The binder covered a largely hydrophobic stretch of an endonuclease, made up of several strands, the loops beside them and a helix near the C-terminus. The binder was a nanobody, numbered here sequentially along its chain rather than by an antibody scheme. All structures and binding outcomes below came from computed predictions of the interface, and none was tested by experiment.

Target sequence: MPDFVLIKKDGSKMYLELKGRFTASDRVKMKRIKKCYPTLDIRMVFQMGTNRITKVSKTTYMQWCAKEGILAYDCKGKPAHIPTEWLEELR

Starting nanobody: EVQLVESGGGLVQPGRSLTLSCAASGSISENDLMGWYRQAPGKQRELVAAIIRDILNYADSVKGRFTISRDNAKNSIYLQMNSLRPEDTALYYCARLGLSDNFRLYWGQGTQVTVSS

The predicted pose of the binder on its target:
């Protein structure tokens, strides 16, 4: 289950999943969630979204999420936060 | 290490009020996303209220009855719960969006609220 839940303007939920490391098992879990719950608004918040999914891959966490249709935000090593655009959805 | 300590829970009759407090071990600011969640026996944890800057976010079931607030000088957030109902009975948790060192959501241990005759 996602760690943090917020309520959007329309009453629907926004789920946040915070990750420092985004492992293969995490990626399998996210694919399963999107397959089983295609309308679920689940978003990733990465500590360092430019990290690569494996040592040999050129694919970053952010690129992987984009390919999979998962909204994600890169905190770029700063304290965990969400972007202004997502905050405005909560007003 | 960041710690969140909830207090103010108890047994109260329907229609009464309680104020929950959550003290953080470190400084908090208006830019921190913090909130209250609750979990009743046999149910999933659900949002009660969250606060970041001037944004106040409430579950529909508590709108108009509960008010979240933040006091940065006391490193605390509060939940004023009015017109309590038996369905508000739950373990109430304070939560804070994580700091960079652990990059996770921090939870308190919870404070029990029981609304019963």
């Amino acid at each position: 289950m996602p760690d943090f839940v917020l309520i959007k303007k329309d009453g629907s939920k926004m789920y946040l999943e915070l990750k420092g490391r985004f492992t293969a098992s995490d990626r399998v879990k996210m694919k399963r969630i999107k397959k089983c719950y295609p309308t679920l608004d689940i978003r990733m918040v990465f500590q360092m979204g430019t990290n690569r999914i494996t040592k040999v891959s050129k694919t970053t966490y952010m690129q992987w999420c984009a390919k999979e249709g998962i909204l994600a935000y890169d905190c770029k090593g700063k304290p965990a936060h969400i972007p202004t655009e997502w905050l405005e959805e909560l007003r | 290490e960041v710690q969140l300590v909830e207090s103010g829970g108890g047994l109260v009759q329907p229609g009464r009020s309680l104020t929950l407090s959550c003290a953080a071990s470190g400084s908090i600011s208006e830019n921190d996303l913090m909130g209250w969640y609750r979990q009743a026996p046999g149910k999933q944890r659900e949002l009660v209220a969250a606060i970041i800057r001037d944004i106040l976010n409430y579950a529909d079931s508590v709108k108009g009855r509960f008010t979240i607030s933040r006091d940065n000088a006391k490193n605390s957030i509060y939940l004023q719960m009015n017109s309590l109902r038996p369905e508000d009975t739950a373990l109430y948790y304070c939560a804070r969006l994580g700091l960079s060192d652990n990059f996770r959501l921090y939870w308190g241990q919870g404070t029990q609220v029981t609304v019963s005759s």

In the starting model, the binder's L33, Y37 and L105 gathered around target F4, while binder Y37 and N57 hydrogen-bonded to the backbone of target V5 and I7. CDR2 reached target L87 and R91, and CDR3 lay against the region around target L18 and A80. Each mutant was compared with its parent sequence, the best design at that point.

## L97->N

All told, the L97->N mutant was predicted to bind more strongly, and it became the parent sequence. In CDR3, leucine had rested against target L18 and A80, whereas asparagine kept only A80. Binder L33 switched from target L6 to L18, and binder A50 and I52 picked up target F4 and L6, respectively. This repacking may have outweighed the loss of a backbone hydrogen bond between binder G98 and target A80.

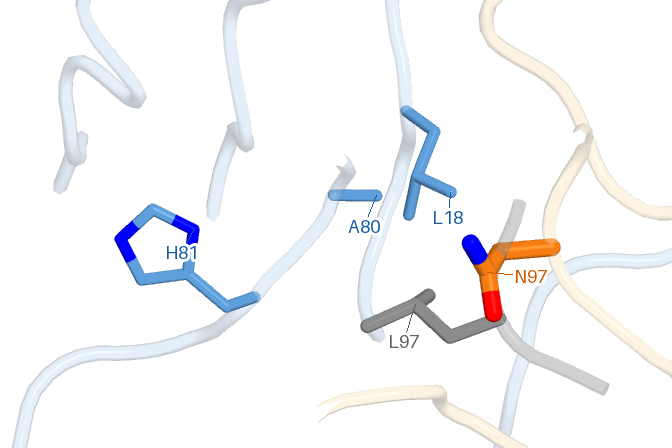
L97->N, with the old side chain in gray, the new one in orange, and target L18, A80 and H81 in blue. These views use one predicted model apiece and draw its polar contacts as dashes; the text follows the consensus of the predictions, so the two can differ.

## F103->I

The modeled complex suggested that F103->I greatly loosened binding. The CDR3 phenylalanine had occupied a pocket lined by target L18, K19, V45, F46, Q47, C75 and A80. Isoleucine lost V45, F46 and C75, probably because a short, branched side chain could not reach as far as the ring.

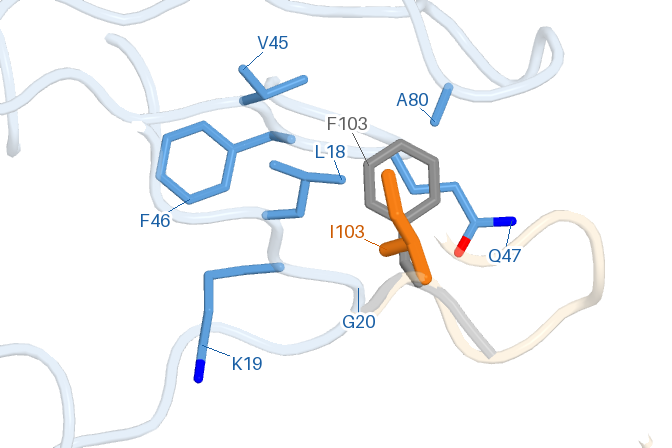
F103->I among target L18, K19, G20, V45, F46, Q47 and A80.

## N57->V

Had N57->V been adopted, the expected hold on the target would have been far weaker. In CDR2, asparagine had touched target L6 and I7 and hydrogen-bonded to the I7 backbone. Valine's side chain could not make that bond, a plausible cause, although the mutant gave no reliable binding pose to inspect.

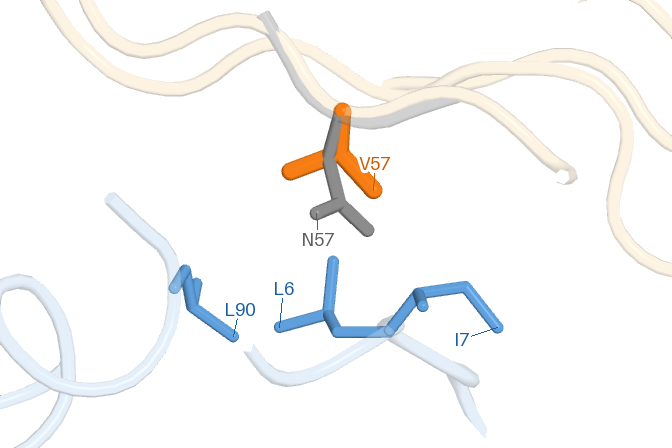
N57->V laid onto the parent's pose, beside target L6, I7 and L90.

## N57->W

For predicted binding, N57->W was very harmful. Again the nanobody could not be placed with confidence. Tryptophan offered more surface for target L6 and I7, but its bulky ring was unlikely to reproduce the small amide's bond to the target backbone.

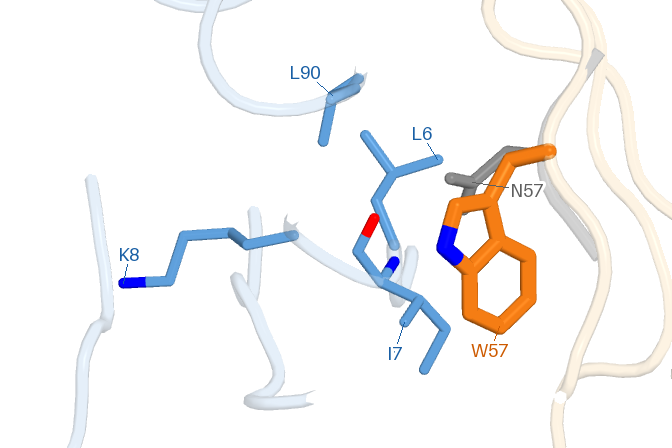
N57->W laid onto the parent's pose, with target L6, I7, K8 and L90.

## F103->P

Against the parent sequence, F103->P was computed to be far weaker. Proline touched target K19, G20 and Q47 but gave up L18, V45, F46, C75 and A80. It apparently left the hydrophobic part of the pocket empty, and its rigid backbone may also have strained CDR3.

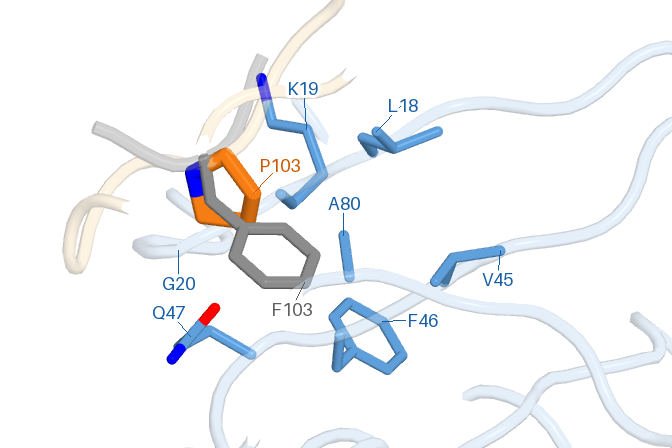
F103->P with target L18, K19, G20, V45, F46, Q47 and A80.

## N31->I

As a result of N31->I, predicted affinity decreased. The CDR1 asparagine had only grazed target A80 and H81, and isoleucine found no lasting contact. Binder Y37 also lost its packing against target F4. The added hydrophobic surface seemed to have no partner at this edge of the interface.

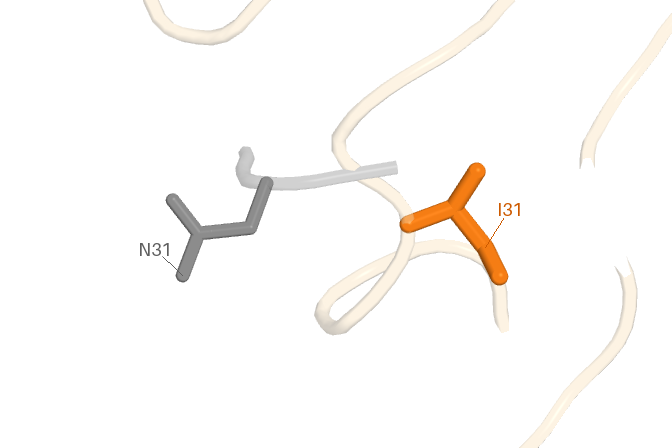
N31->I, with the old binder laid onto the new pose and no target residue close enough to draw.

## F103->G

Overall, the F103->G mutant was predicted to bind far more weakly. Glycine removed the whole side chain that had reached target L18, V45 and F46, and no dependable pose emerged. An empty pocket and a more flexible loop were both plausible causes.

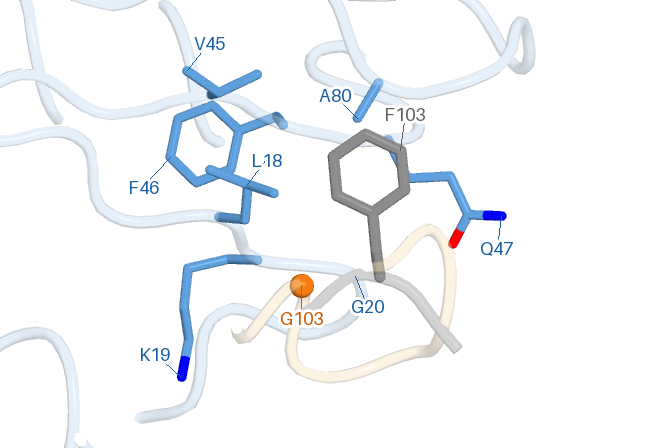
F103->G laid onto the parent's pose, among target residues including L18, V45, F46 and A80.

## L33->V

Modeling suggested that L33->V loosened binding sharply. In CDR1, leucine had bridged target F4 and L18; with valine, the binding arrangement became uncertain. Valine was still hydrophobic but one carbon shorter, which suggested that reach and shape mattered here.

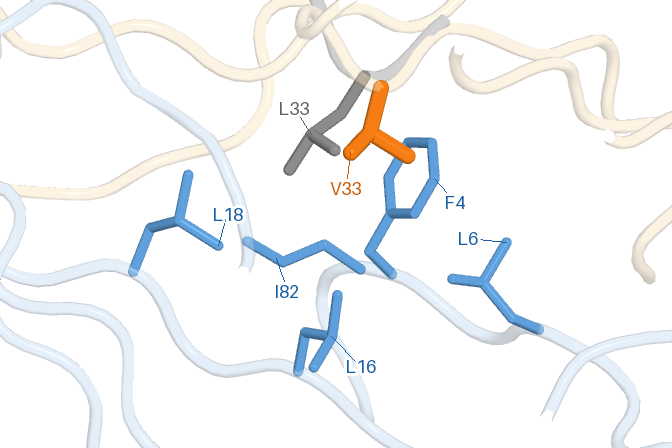
L33->V near target F4, L6, L16, L18 and I82.

## G35->S

With G35->S, the target was expected to be held much more weakly. The binder's glycine had lain just within reach of target F4, and the serine mutant had no trustworthy pose. Even a small polar side chain may have intruded on space needed by the target's ring.

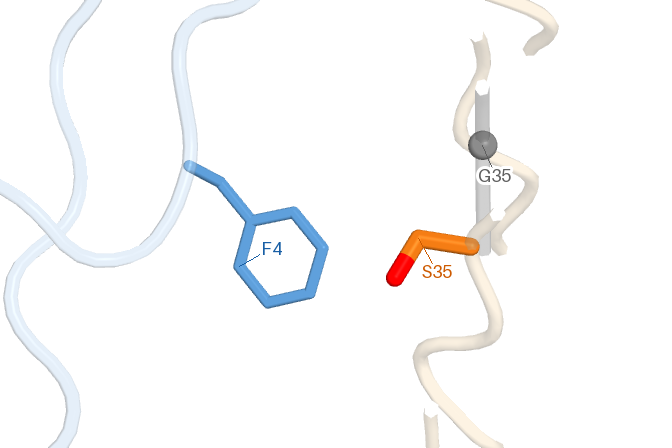
G35->S beside target F4.

## N31->M

N31->M did great harm to predicted binding. Like isoleucine, methionine replaced a glancing approach to target A80 and H81 with no stable contact. Binder L47 gained target V5, while binder A50 lost target F4. These small shifts did not explain the size of the drop.

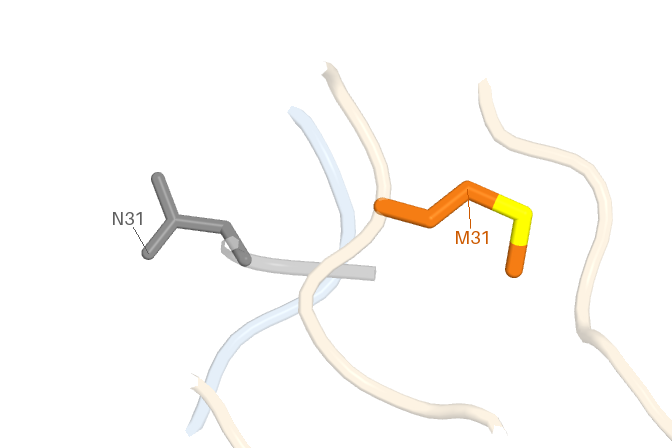
N31->M, with the old binder laid onto the new pose and no target residue near enough to show.

## N97->W

Compared with the parent sequence, N97->W was predicted to be weaker. Asparagine had touched only target A80, whereas tryptophan spread over target L16, L18, V45, H81 and I82. However, binder L33, A50 and I52 lost the contacts gained with L97->N, and L33 returned to target L6. The large ring may have won its contacts at its neighbors' expense.

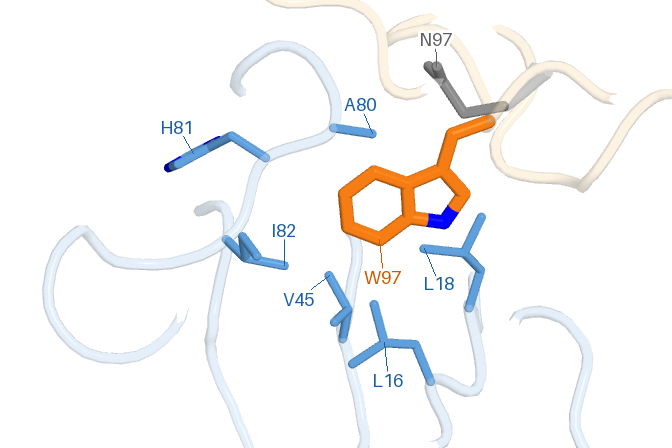
N97->W among target L16, L18, V45, A80, H81 and I82.

## A50->L

Computed affinity fell steeply as a result of A50->L. At this CDR2 position, leucine kept alanine's contact with target F4 and added target L6. Meanwhile binder I52 lost L6 and binder L33 lost target L18, suggesting that the extra bulk crowded an already fitted cluster.

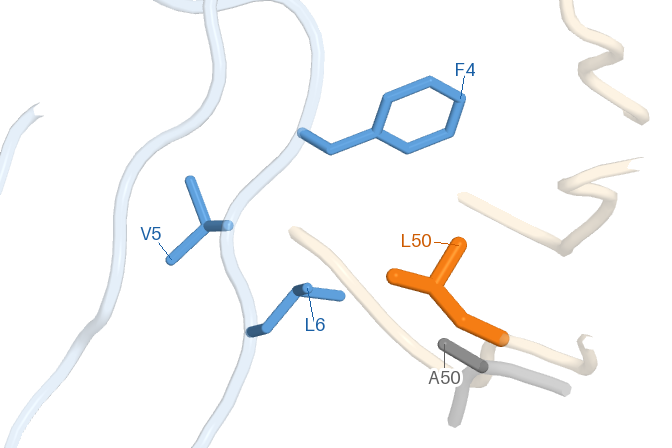
A50->L against target F4, V5 and L6.

## L33->K

All told, the L33->K mutant bound far more weakly in the prediction, and its placement was unreliable. Lysine put a charge where leucine had lain between target F4 and L18, probably a costly place to bury one. Together with valine, it suggested a need for both hydrophobicity and the proper shape.

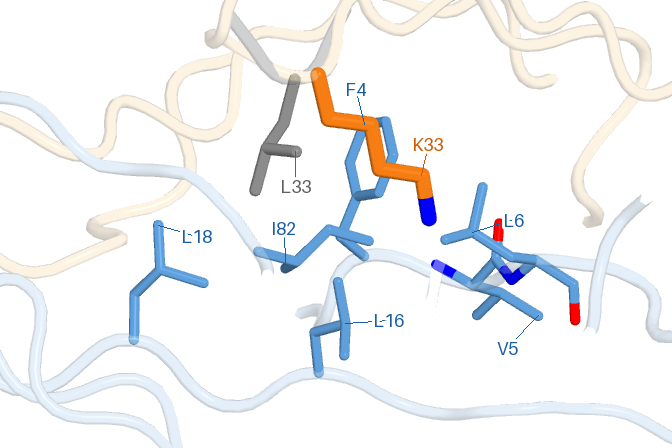
L33->K laid onto the parent's pose, with target F4, V5, L6, L16, L18 and I82.

## L105->F

The modeled complex suggested that L105->F tightened binding, and the change joined N97 in the parent sequence. In CDR3, leucine had touched target D3 and F4; phenylalanine kept F4 and extended to target L16 and L18. Binder A95 gained target F4, binder W107 gained target D3, and binder F103 formed a backbone hydrogen bond with target G20. Binder L33 lost target L18 and binder A50 lost target F4, but the larger ring seemed to suit this hydrophobic face of the strands.

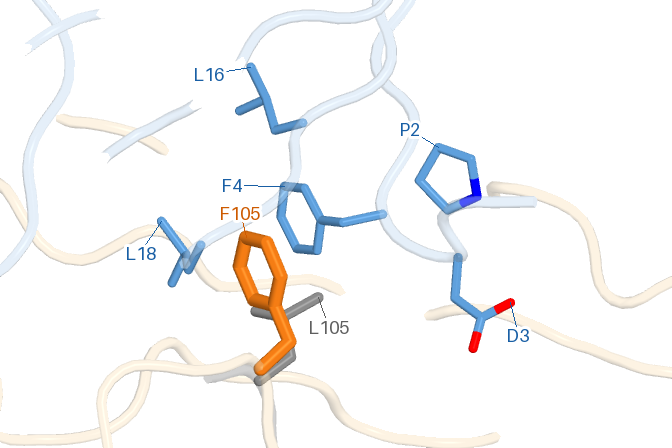
L105->F with target P2, D3, F4, L16 and L18.

## R104->F

Adopting R104->F would have greatly weakened the predicted hold on the target. The CDR3 arginine had only brushed target L18, and phenylalanine made no consistent contact. Binder F103 lost its backbone bond to target G20, while binder L33 and R53 lost target I82 and L87, respectively. The damage therefore looked indirect, perhaps arising from a shift in how the loop sat.

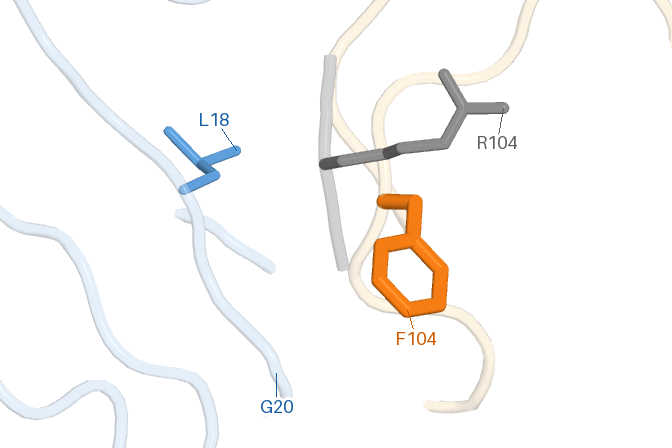
R104->F near target L18 and G20.

## D54->G

For predicted binding, D54->G was essentially inconsequential, and the parent sequence kept its aspartate. Glycine removed the CDR2 salt bridge to target R91 and made no regular contact itself. New hydrogen bonds, from binder R53 to target T84 and from binder N57 to the backbone of target R91, may have compensated. Alternatively, the salt bridge may have contributed little.

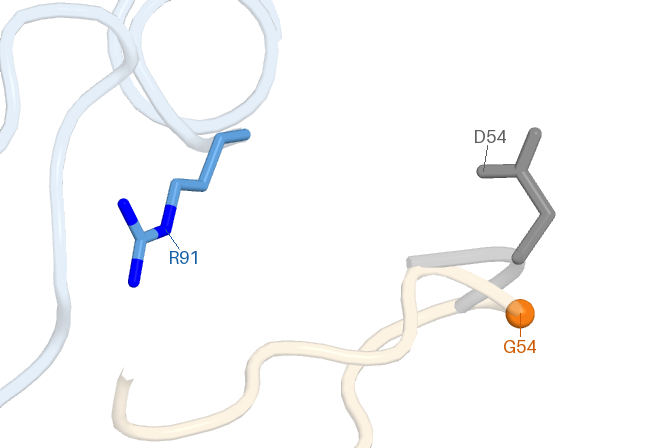
D54->G beside target R91.

## F103->M

Set against the parent sequence, F103->M was modeled as weaker. Methionine retained target L18, F46, Q47 and A80, along with the backbone bond to target G20, but lost K19, V45 and C75. Its long, flexible chain seemed a partial substitute for the ring. The penalty was milder than for isoleucine, proline or glycine, although those came from an earlier parent.

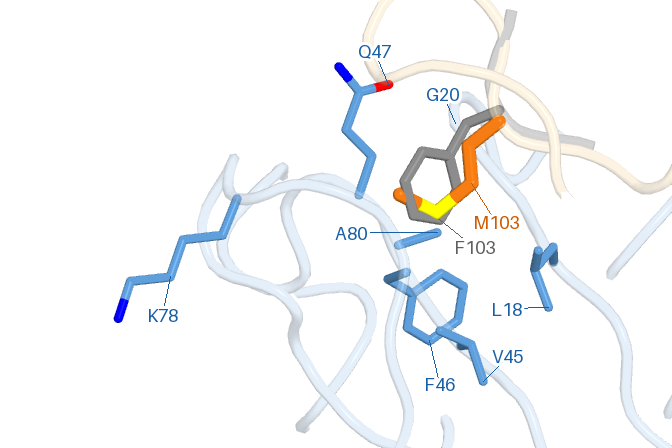
F103->M among target L18, G20, V45, F46, Q47, K78 and A80.

## Y58->N

Following Y58->N, predicted affinity dropped greatly. The CDR2 tyrosine had made only faint contact with target I7, yet the mutant had no convincing pose. Direct contacts did not explain this; the ring may have supported the binder's own structure next to N57.

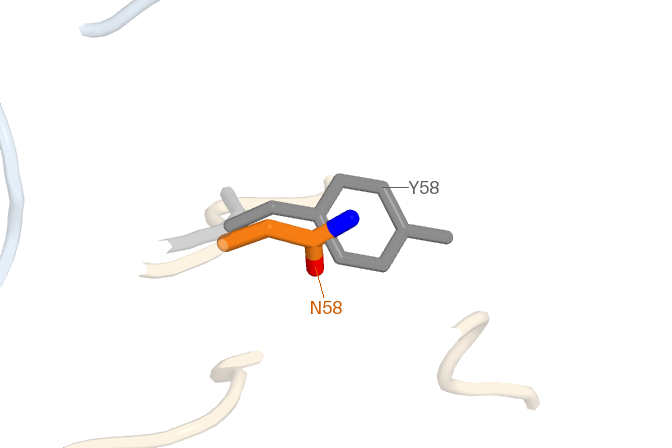
Y58->N, with no target residue close enough to draw.

## The resulting design and what the target favored

The best design carried L97->N and L105->F. It was predicted to bind far better than the starting nanobody, with a confidently modeled interface.

Final nanobody: EVQLVESGGGLVQPGRSLTLSCAASGSISENDLMGWYRQAPGKQRELVAAIIRDILNYADSVKGRFTISRDNAKNSIYLQMNSLRPEDTALYYCARNGLSDNFRFYWGQGTQVTVSS

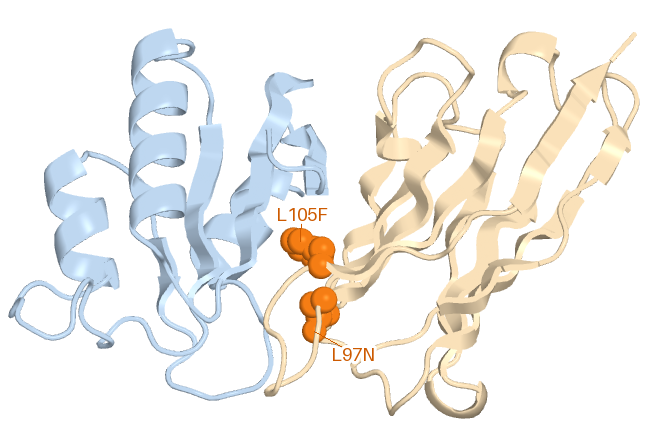
The whole final complex, with the target in pale blue, the binder in pale orange, and the changed side chains N97 and F105 as orange spheres.

The predictions favored two aromatic anchors in CDR3: F103 in the pocket around target L18, V45, F46 and C75, and F105 across target F4, L16 and L18. Every replacement tried at binder position 103 fared worse. Around target F4, they favored a close fit, with leucine at binder position 33, glycine at 35 and alanine at 50. Nearby, at binder position 97, a compact, polar asparagine did better than either leucine or tryptophan.

Along the target strand, binder N57 and Y37 supplied hydrogen bonds to the backbone of I7 and V5. The predictions favored keeping the small amide at 57. Binder Y37 was never varied, nor were I52 and I55, which covered target L87. The salt bridge from binder D54 to target R91 appeared dispensable.

The predictions argued against extra bulk at binder positions 35, 50 and 97, a shorter or charged side chain at 33, and hydrophobic replacements at 31. They also favored retaining binder Y58 and R104, despite their slight contact with the target. Added hydrophobic contact was not enough by itself: it appeared to help only where the surrounding interface could accommodate it.